# Side-chain changes in a minibinder against a Thoeris ThsB TIR-like protein

The target is a Thoeris protein ThsB TIR-like domain-containing protein from Gammaproteobacteria.

Target sequence: MANRIFVSYNFNDREISRSIKSFTQSYGGPVRGNFLFVENDVSAYGDTAIDKEIKEVMSGCDSAFFVIGNNNHNSPWINREVVLAMSKGLKIVVSRFPNTNGGVPSQLRNIPYTEVQWIPSNIAKELNK

Starting binder: MTSEEADAEVLRNIKILDSKKEFDKESEKIVDRLIDLFAEKGDKLSPEVKSILIKALQKYNPK

Predicted starting complex, target first:
């Protein structure tokens, strides 16, 4: 059974988006991949009410992969996603894209997670554990 | 919201969940409230209450 991965990143970050698409094509897919990726565009969210659809999507996932770039990822919405992933028992993996310094969701300090350098094979190995 | 107020609201909501005989729509709303409290006020929670909240969320909001 393939691992289902909730991938959270800012779709407007073009370099990250391209790298994520390359990563998901190399390690996922219905025929050859070990993973089924469910991508989540954090740039589409504001300080709005909790999205119940995200709960349903996360219920189908085994891991949550948060990609940190130059945009601040420390918002009420992103911190809720982190808490929700922890609550649902998802394995939380975080990776900072190279040469970026945007904020990290602050509630990560209150929950277990694994940080992995941005190296596609190492990320895939961590997600497969 | 003060640390004492946040702790109290968390504990009150967990007590309500623990007293229910079945997990219903009210239970879902309470879990959502607890997730919001952790996400917004987690740093204000005492270490003991934070531990209790983590356990409750994993108990009442499984996959």

All structures and binding outcomes here are computational predictions, and none has been measured.

## Step 1: D36->Q/K50->G/L57->M

These changes bring a large predicted loss, so the starting design remains the reference. In it, binder D36 forms a salt bridge with target R80, K50 hydrogen-bonds to target N110, and the L57 backbone bonds to target S87. The variant cannot be placed reliably. Removing a charge and a side-chain donor could both matter, but their effects are not separable.

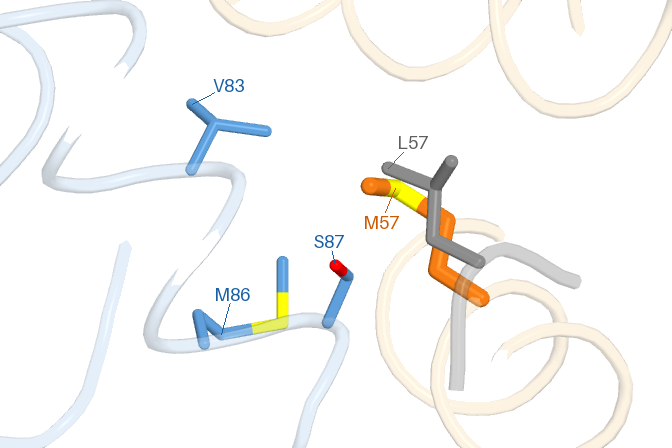
L57->M near target V83, M86 and S87, with the old side chain gray, the new one orange and target residues blue. Here and below, any dashes link polar atoms that lie close in one sampled model; some don't hold up in repeat predictions, and the text doesn't count them.

## Step 2: K21->E/K50->R/I54->K

This variant is a better predicted binder and becomes the reference. In the binder's third helix, R50 preserves the hydrogen bond and packing with target N110. K54 still rests against target M86, as isoleucine did, and adds a hydrogen bond to the N110 backbone. Lysine's greasy stem and polar tip plausibly suit both jobs, though no change is tested alone. Loop position 21 has no lasting target contact either way.

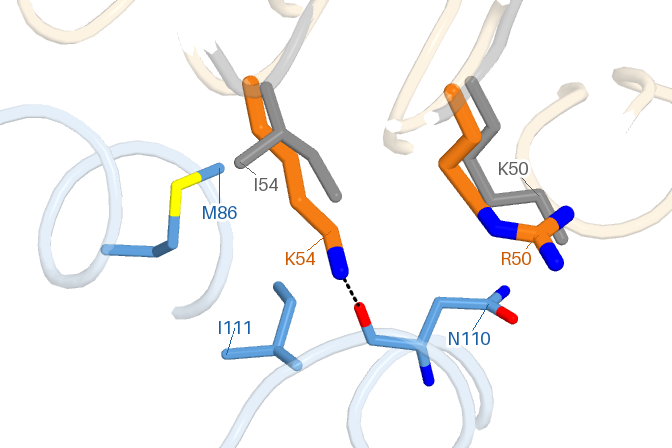
I54->K and K50->R beside target M86, N110 and I111.

## Step 3: D32->P/D36->P/E40->D

The result is expected to be a much weaker binder, with no dependable pose. In the reference, binder D32 pairs with target K55 and R80, D36 pairs with R80, and both D36 and E40 hydrogen-bond to target Y45. Prolines remove those salt bridges and probably distort the binder's second helix as well.

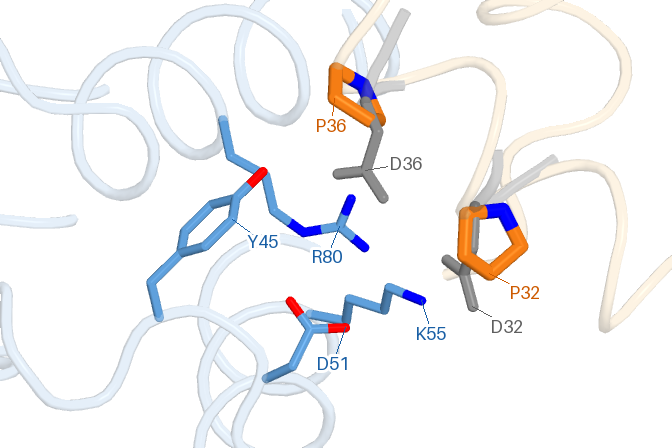
D32->P and D36->P laid onto the reference pose, with target Y45, D51, K55 and R80.

## Step 4: F38->Y/D43->N/R50->Y

Predicted binding falls sharply, and the variant's position on the target is uncertain. Binder F38 normally lies against target V83, M86, Q107, N110 and I111, while D43 and R50 hydrogen-bond to N110. All the changes alter partners of that asparagine, so they may disrupt the patch together.

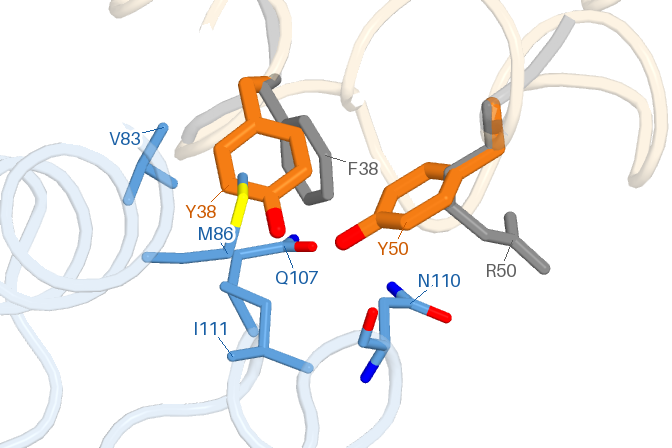
F38->Y and R50->Y superimposed on the reference pose, near target V83, M86, Q107, N110 and I111.

## Step 5: E40->L/D43->H/L57->V

This combination is far inferior by the score and yields no trustworthy complex. Leucine cannot reproduce binder E40's hydrogen bond to target Y45, and histidine replaces the carboxylate that bonds to target N110. Binder L57 bonds to target S87 through its backbone, which valine, a poorer helix former, might shift.

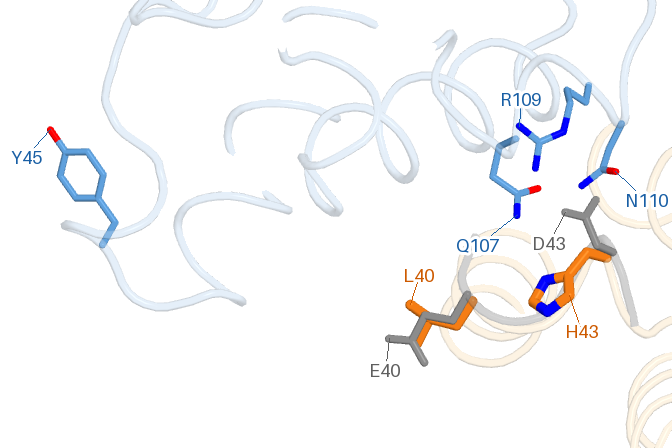
D43->H and E40->L with target Y45, Q107, R109 and N110.

## Step 6: D32->W/R50->Q/K54->H

The variant is predicted to bind much more weakly. Binder W32 lies against target D51, K55 and L84, but gives up aspartate's salt bridges to K55 and R80. Q50 only grazes target N110, and H54 keeps touching M86 without the bond to N110's backbone. Binder E28 picks up a salt bridge with target K55, while I35 and F38 lose some packing. The new contacts apparently cannot repay these losses.

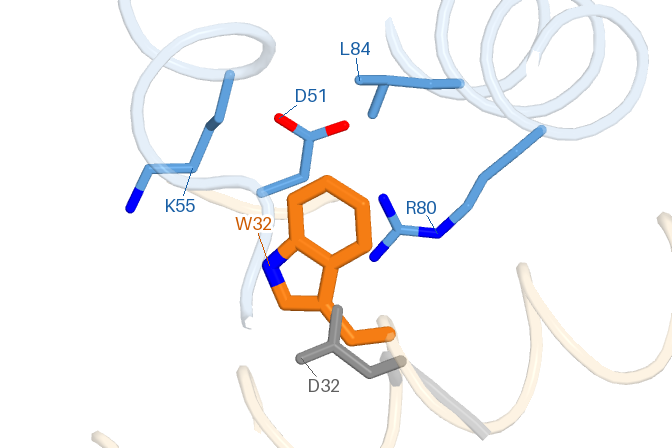
D32->W among target D51, K55, R80 and L84.

## Step 7: K25->E

This single change gives a predicted gain and is carried into the reference. Position 25, in the binder's second helix, makes no persistent target contact as either residue, so contacts do not explain the result. A more negative binder might suit the target's K55 and R80 at long range, but that is a guess.

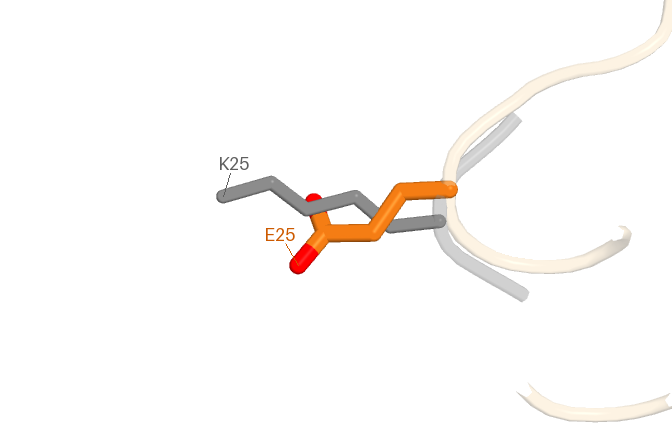
K25->E, with no target residue near enough to draw.

## Step 8: I35->V/F38->L/P62->A

Here the predicted loss is large. Binder V35 retains target V83 and L84 but no longer reaches R80. L38 keeps V83 and gains a backbone hydrogen bond to target Q107, yet loses the ring's packing against M86, N110 and I111. A62 lacks proline's backbone bond to target K88. The salt bridge from binder D32 to target R80 also disappears, suggesting that smaller side chains loosen the wider interface.

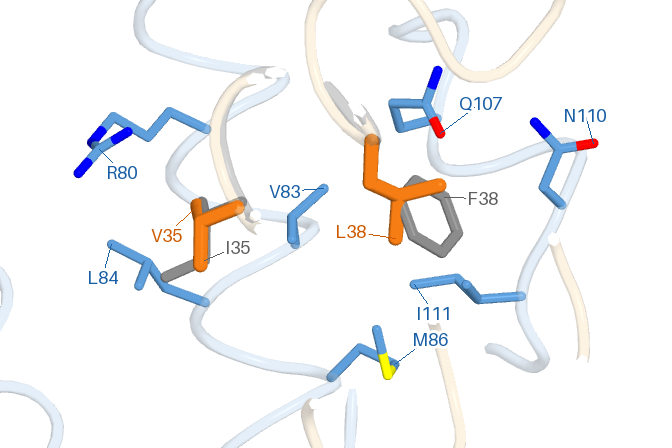
F38->L and I35->V facing target R80, V83, L84, M86, Q107, N110 and I111.

## Step 9: F38->S/E40->I/K63->H

This is a far poorer predicted binder, without a credible docked position. Serine is too small to cover the target surface under binder F38. Histidine is shorter than K63 and mostly neutral, so it seems ill suited to keeping the salt bridge with target D62. Binder E40 has no stable target contact in this reference, making it the least obvious cause.

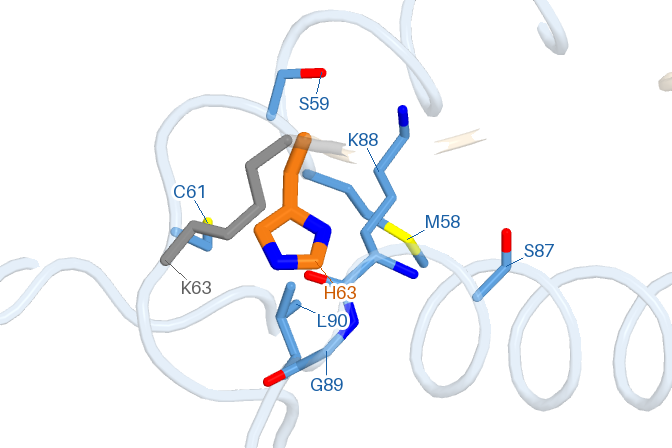
K63->H overlaid on the reference pose, near target C61, S87, K88 and L90.

## Step 10: P62->I

Isoleucine here is expected to make a weaker binder, so proline stays. The backbone hydrogen bond to target K88 is lost, and neighboring binder N61 now merely touches target S87 instead of bonding to it. Proline's rigidity probably holds the C-terminal loop in shape for both bonds.

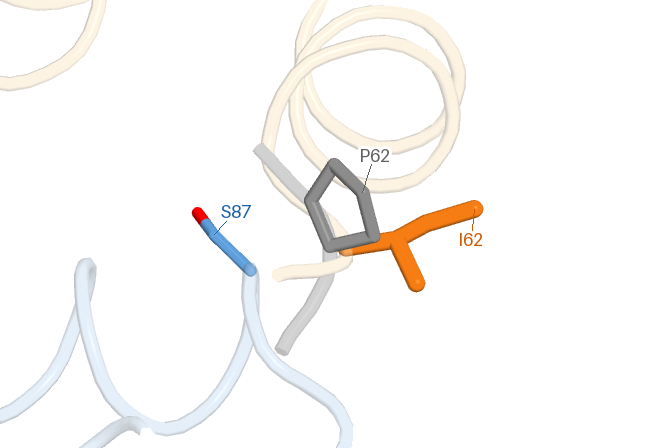
P62->I next to target S87.

## Step 11: A6->L/K15->N/S51->D

The design is predicted to bind more tightly and takes over as the reference. Binder positions 6 and 15 sit in the first helix and 51 in the third, and none engages the target consistently, before or after. Effects on the fold or overall charge are possible, but the contacts offer no explanation and single out no change.

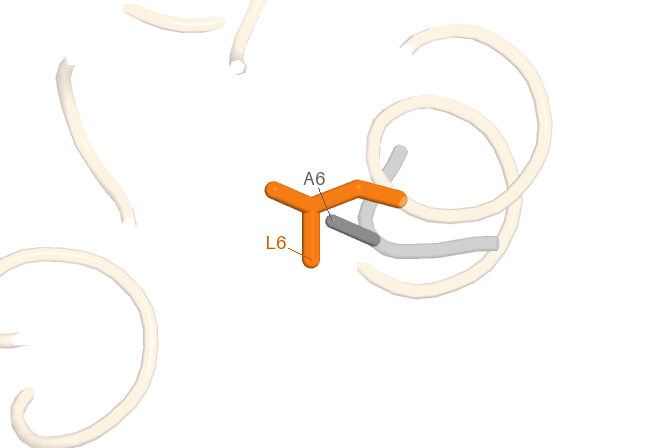
A6->L, too far from the target for any of its residues to appear.

## Step 12: F38->M/Q58->K/K63->R

These changes are much inferior by the score. Like leucine, binder M38 packs only against target V83 and makes a backbone bond to Q107. K58 still touches target M86 and S87 but drops glutamine's hydrogen bond to the M86 backbone. R63 preserves the polar links to target C61 and D62, while losing packing against K88 and L90. Binder R50 and L57 lose hydrogen bonds too, so the disturbance seems to spread.

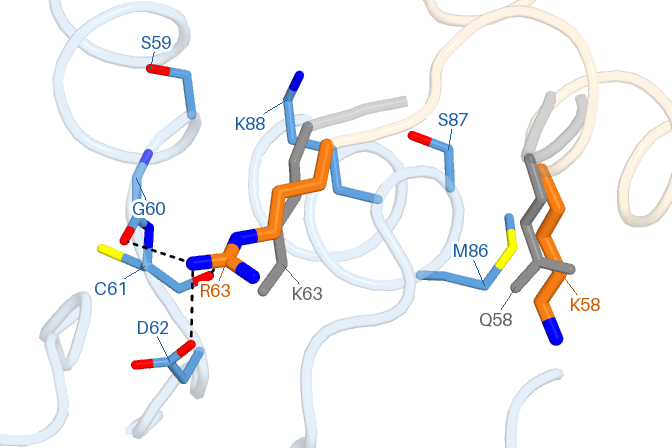
K63->R and Q58->K near target C61, D62, M86, S87 and K88.

## Step 13: D32->Q

This change alone causes a large predicted loss and leaves the pose unresolved. Binder D32 sits close to the like-charged target D51, but also forms salt bridges with K55 and R80. Neutral glutamine would remove both repulsion and attraction. The attraction appears to matter more, consistent with the proline and tryptophan variants.

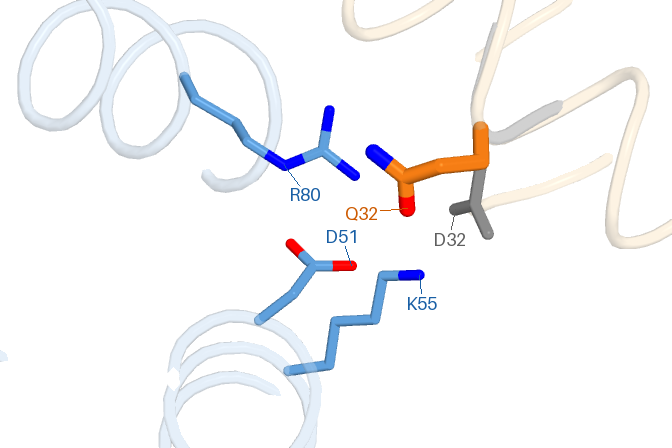
D32->Q placed on the reference pose, with target D51, K55 and R80.

## Step 14: F38->Y/D43->E/K63->L

Much weaker binding is predicted for this set. Binder Y38 keeps target V83, M86 and Q107 but loses N110 and I111. The longer E43 hydrogen-bonds to target Q107, abandoning aspartate's salt bridge to R109 and bond to N110. L63 settles against target K55, L84 and K88, without lysine's links to C61 and D62. Preserving aromaticity at 38 and charge at 43 is not enough in this combination.

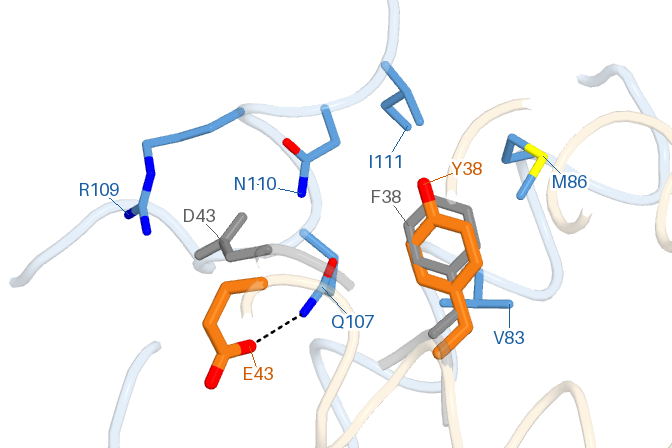
F38->Y and D43->E beside target V83, M86, Q107, R109, N110 and I111.

## Step 15: A39->R/R50->K/K54->R

The variant is a far poorer predicted binder, and no convincing pose emerges. Binder A39 fits against target N79 and R80, where arginine would add bulk and a like charge. That is a plausible cause, since lysine at 50 already bonds to target N110 in the starting design. However, R54 could also upset K54's bond to the N110 backbone.

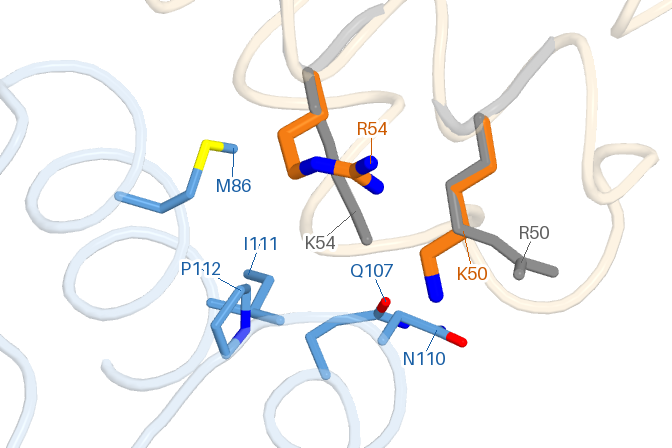
K54->R and R50->K mapped onto the reference pose, near target M86, Q107, N110, I111 and P112.

## Step 16: R50->H

Histidine produces a large predicted loss, and arginine is kept. Binder H50 still touches target N110 but no longer hydrogen-bonds to it. Binder D43 and F38 lose their bond and packing with N110, respectively, and I35 loses target V83. A long, flexible donor at 50 seems to support the surrounding contacts.

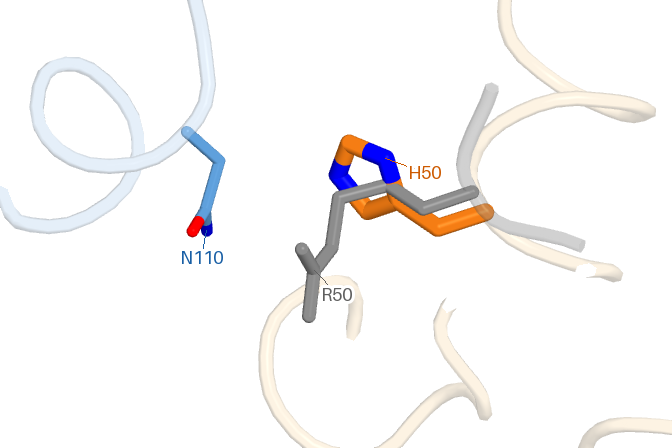
R50->H beside target N110.

## What the predictions favor

The best design is the step 11 reference, carrying A6->L/K15->N/K21->E/K25->E/K50->R/S51->D/I54->K. It is predicted to bind much more tightly than the start, with a confidently modelled interface.

Final binder: MTSEELDAEVLRNINILDSKEEFDEESEKIVDRLIDLFAEKGDKLSPEVRDILKKALQKYNPK

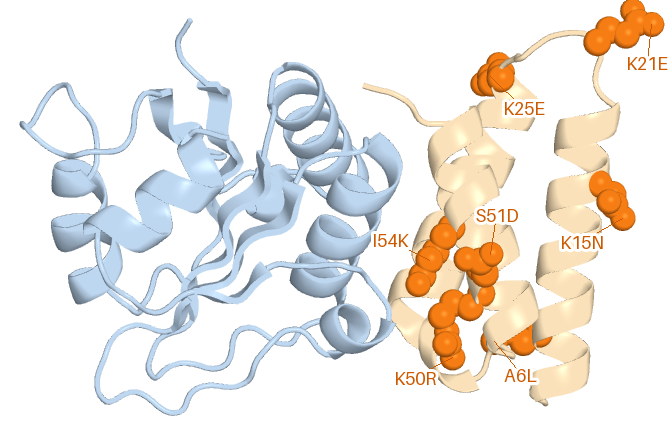
The final complex, with the target pale blue, the binder pale orange and side chains that differ from the start as orange spheres.

On the binder's second helix, the predictions favor aspartates at 32 and 36 facing the target's K55/R80 patch, isoleucine at 35 against target V83 and L84, and a small residue at 39. Phenylalanine at 38 covers the surface from target V83 and M86 to I111 more fully than the posed alternatives.

Around target N110, they favor binder D43, which also pairs with target R109, and long donors at 50 and 54, here arginine and lysine. Toward the binder's C-terminus, L57, Q58 and N61 meet target M86 to K88, P62 appears to shape the loop, and K63 reaches target D62.

The clearest things to avoid, each tested alone, are neutralizing binder D32, shortening R50 to histidine and replacing P62 with isoleucine. Helix prolines, smaller residues at 38 and bulk at 39 also look unfavorable, though only within combinations. Positions away from the interface are worth exploring, since changes there bring predicted gains that direct contacts do not explain.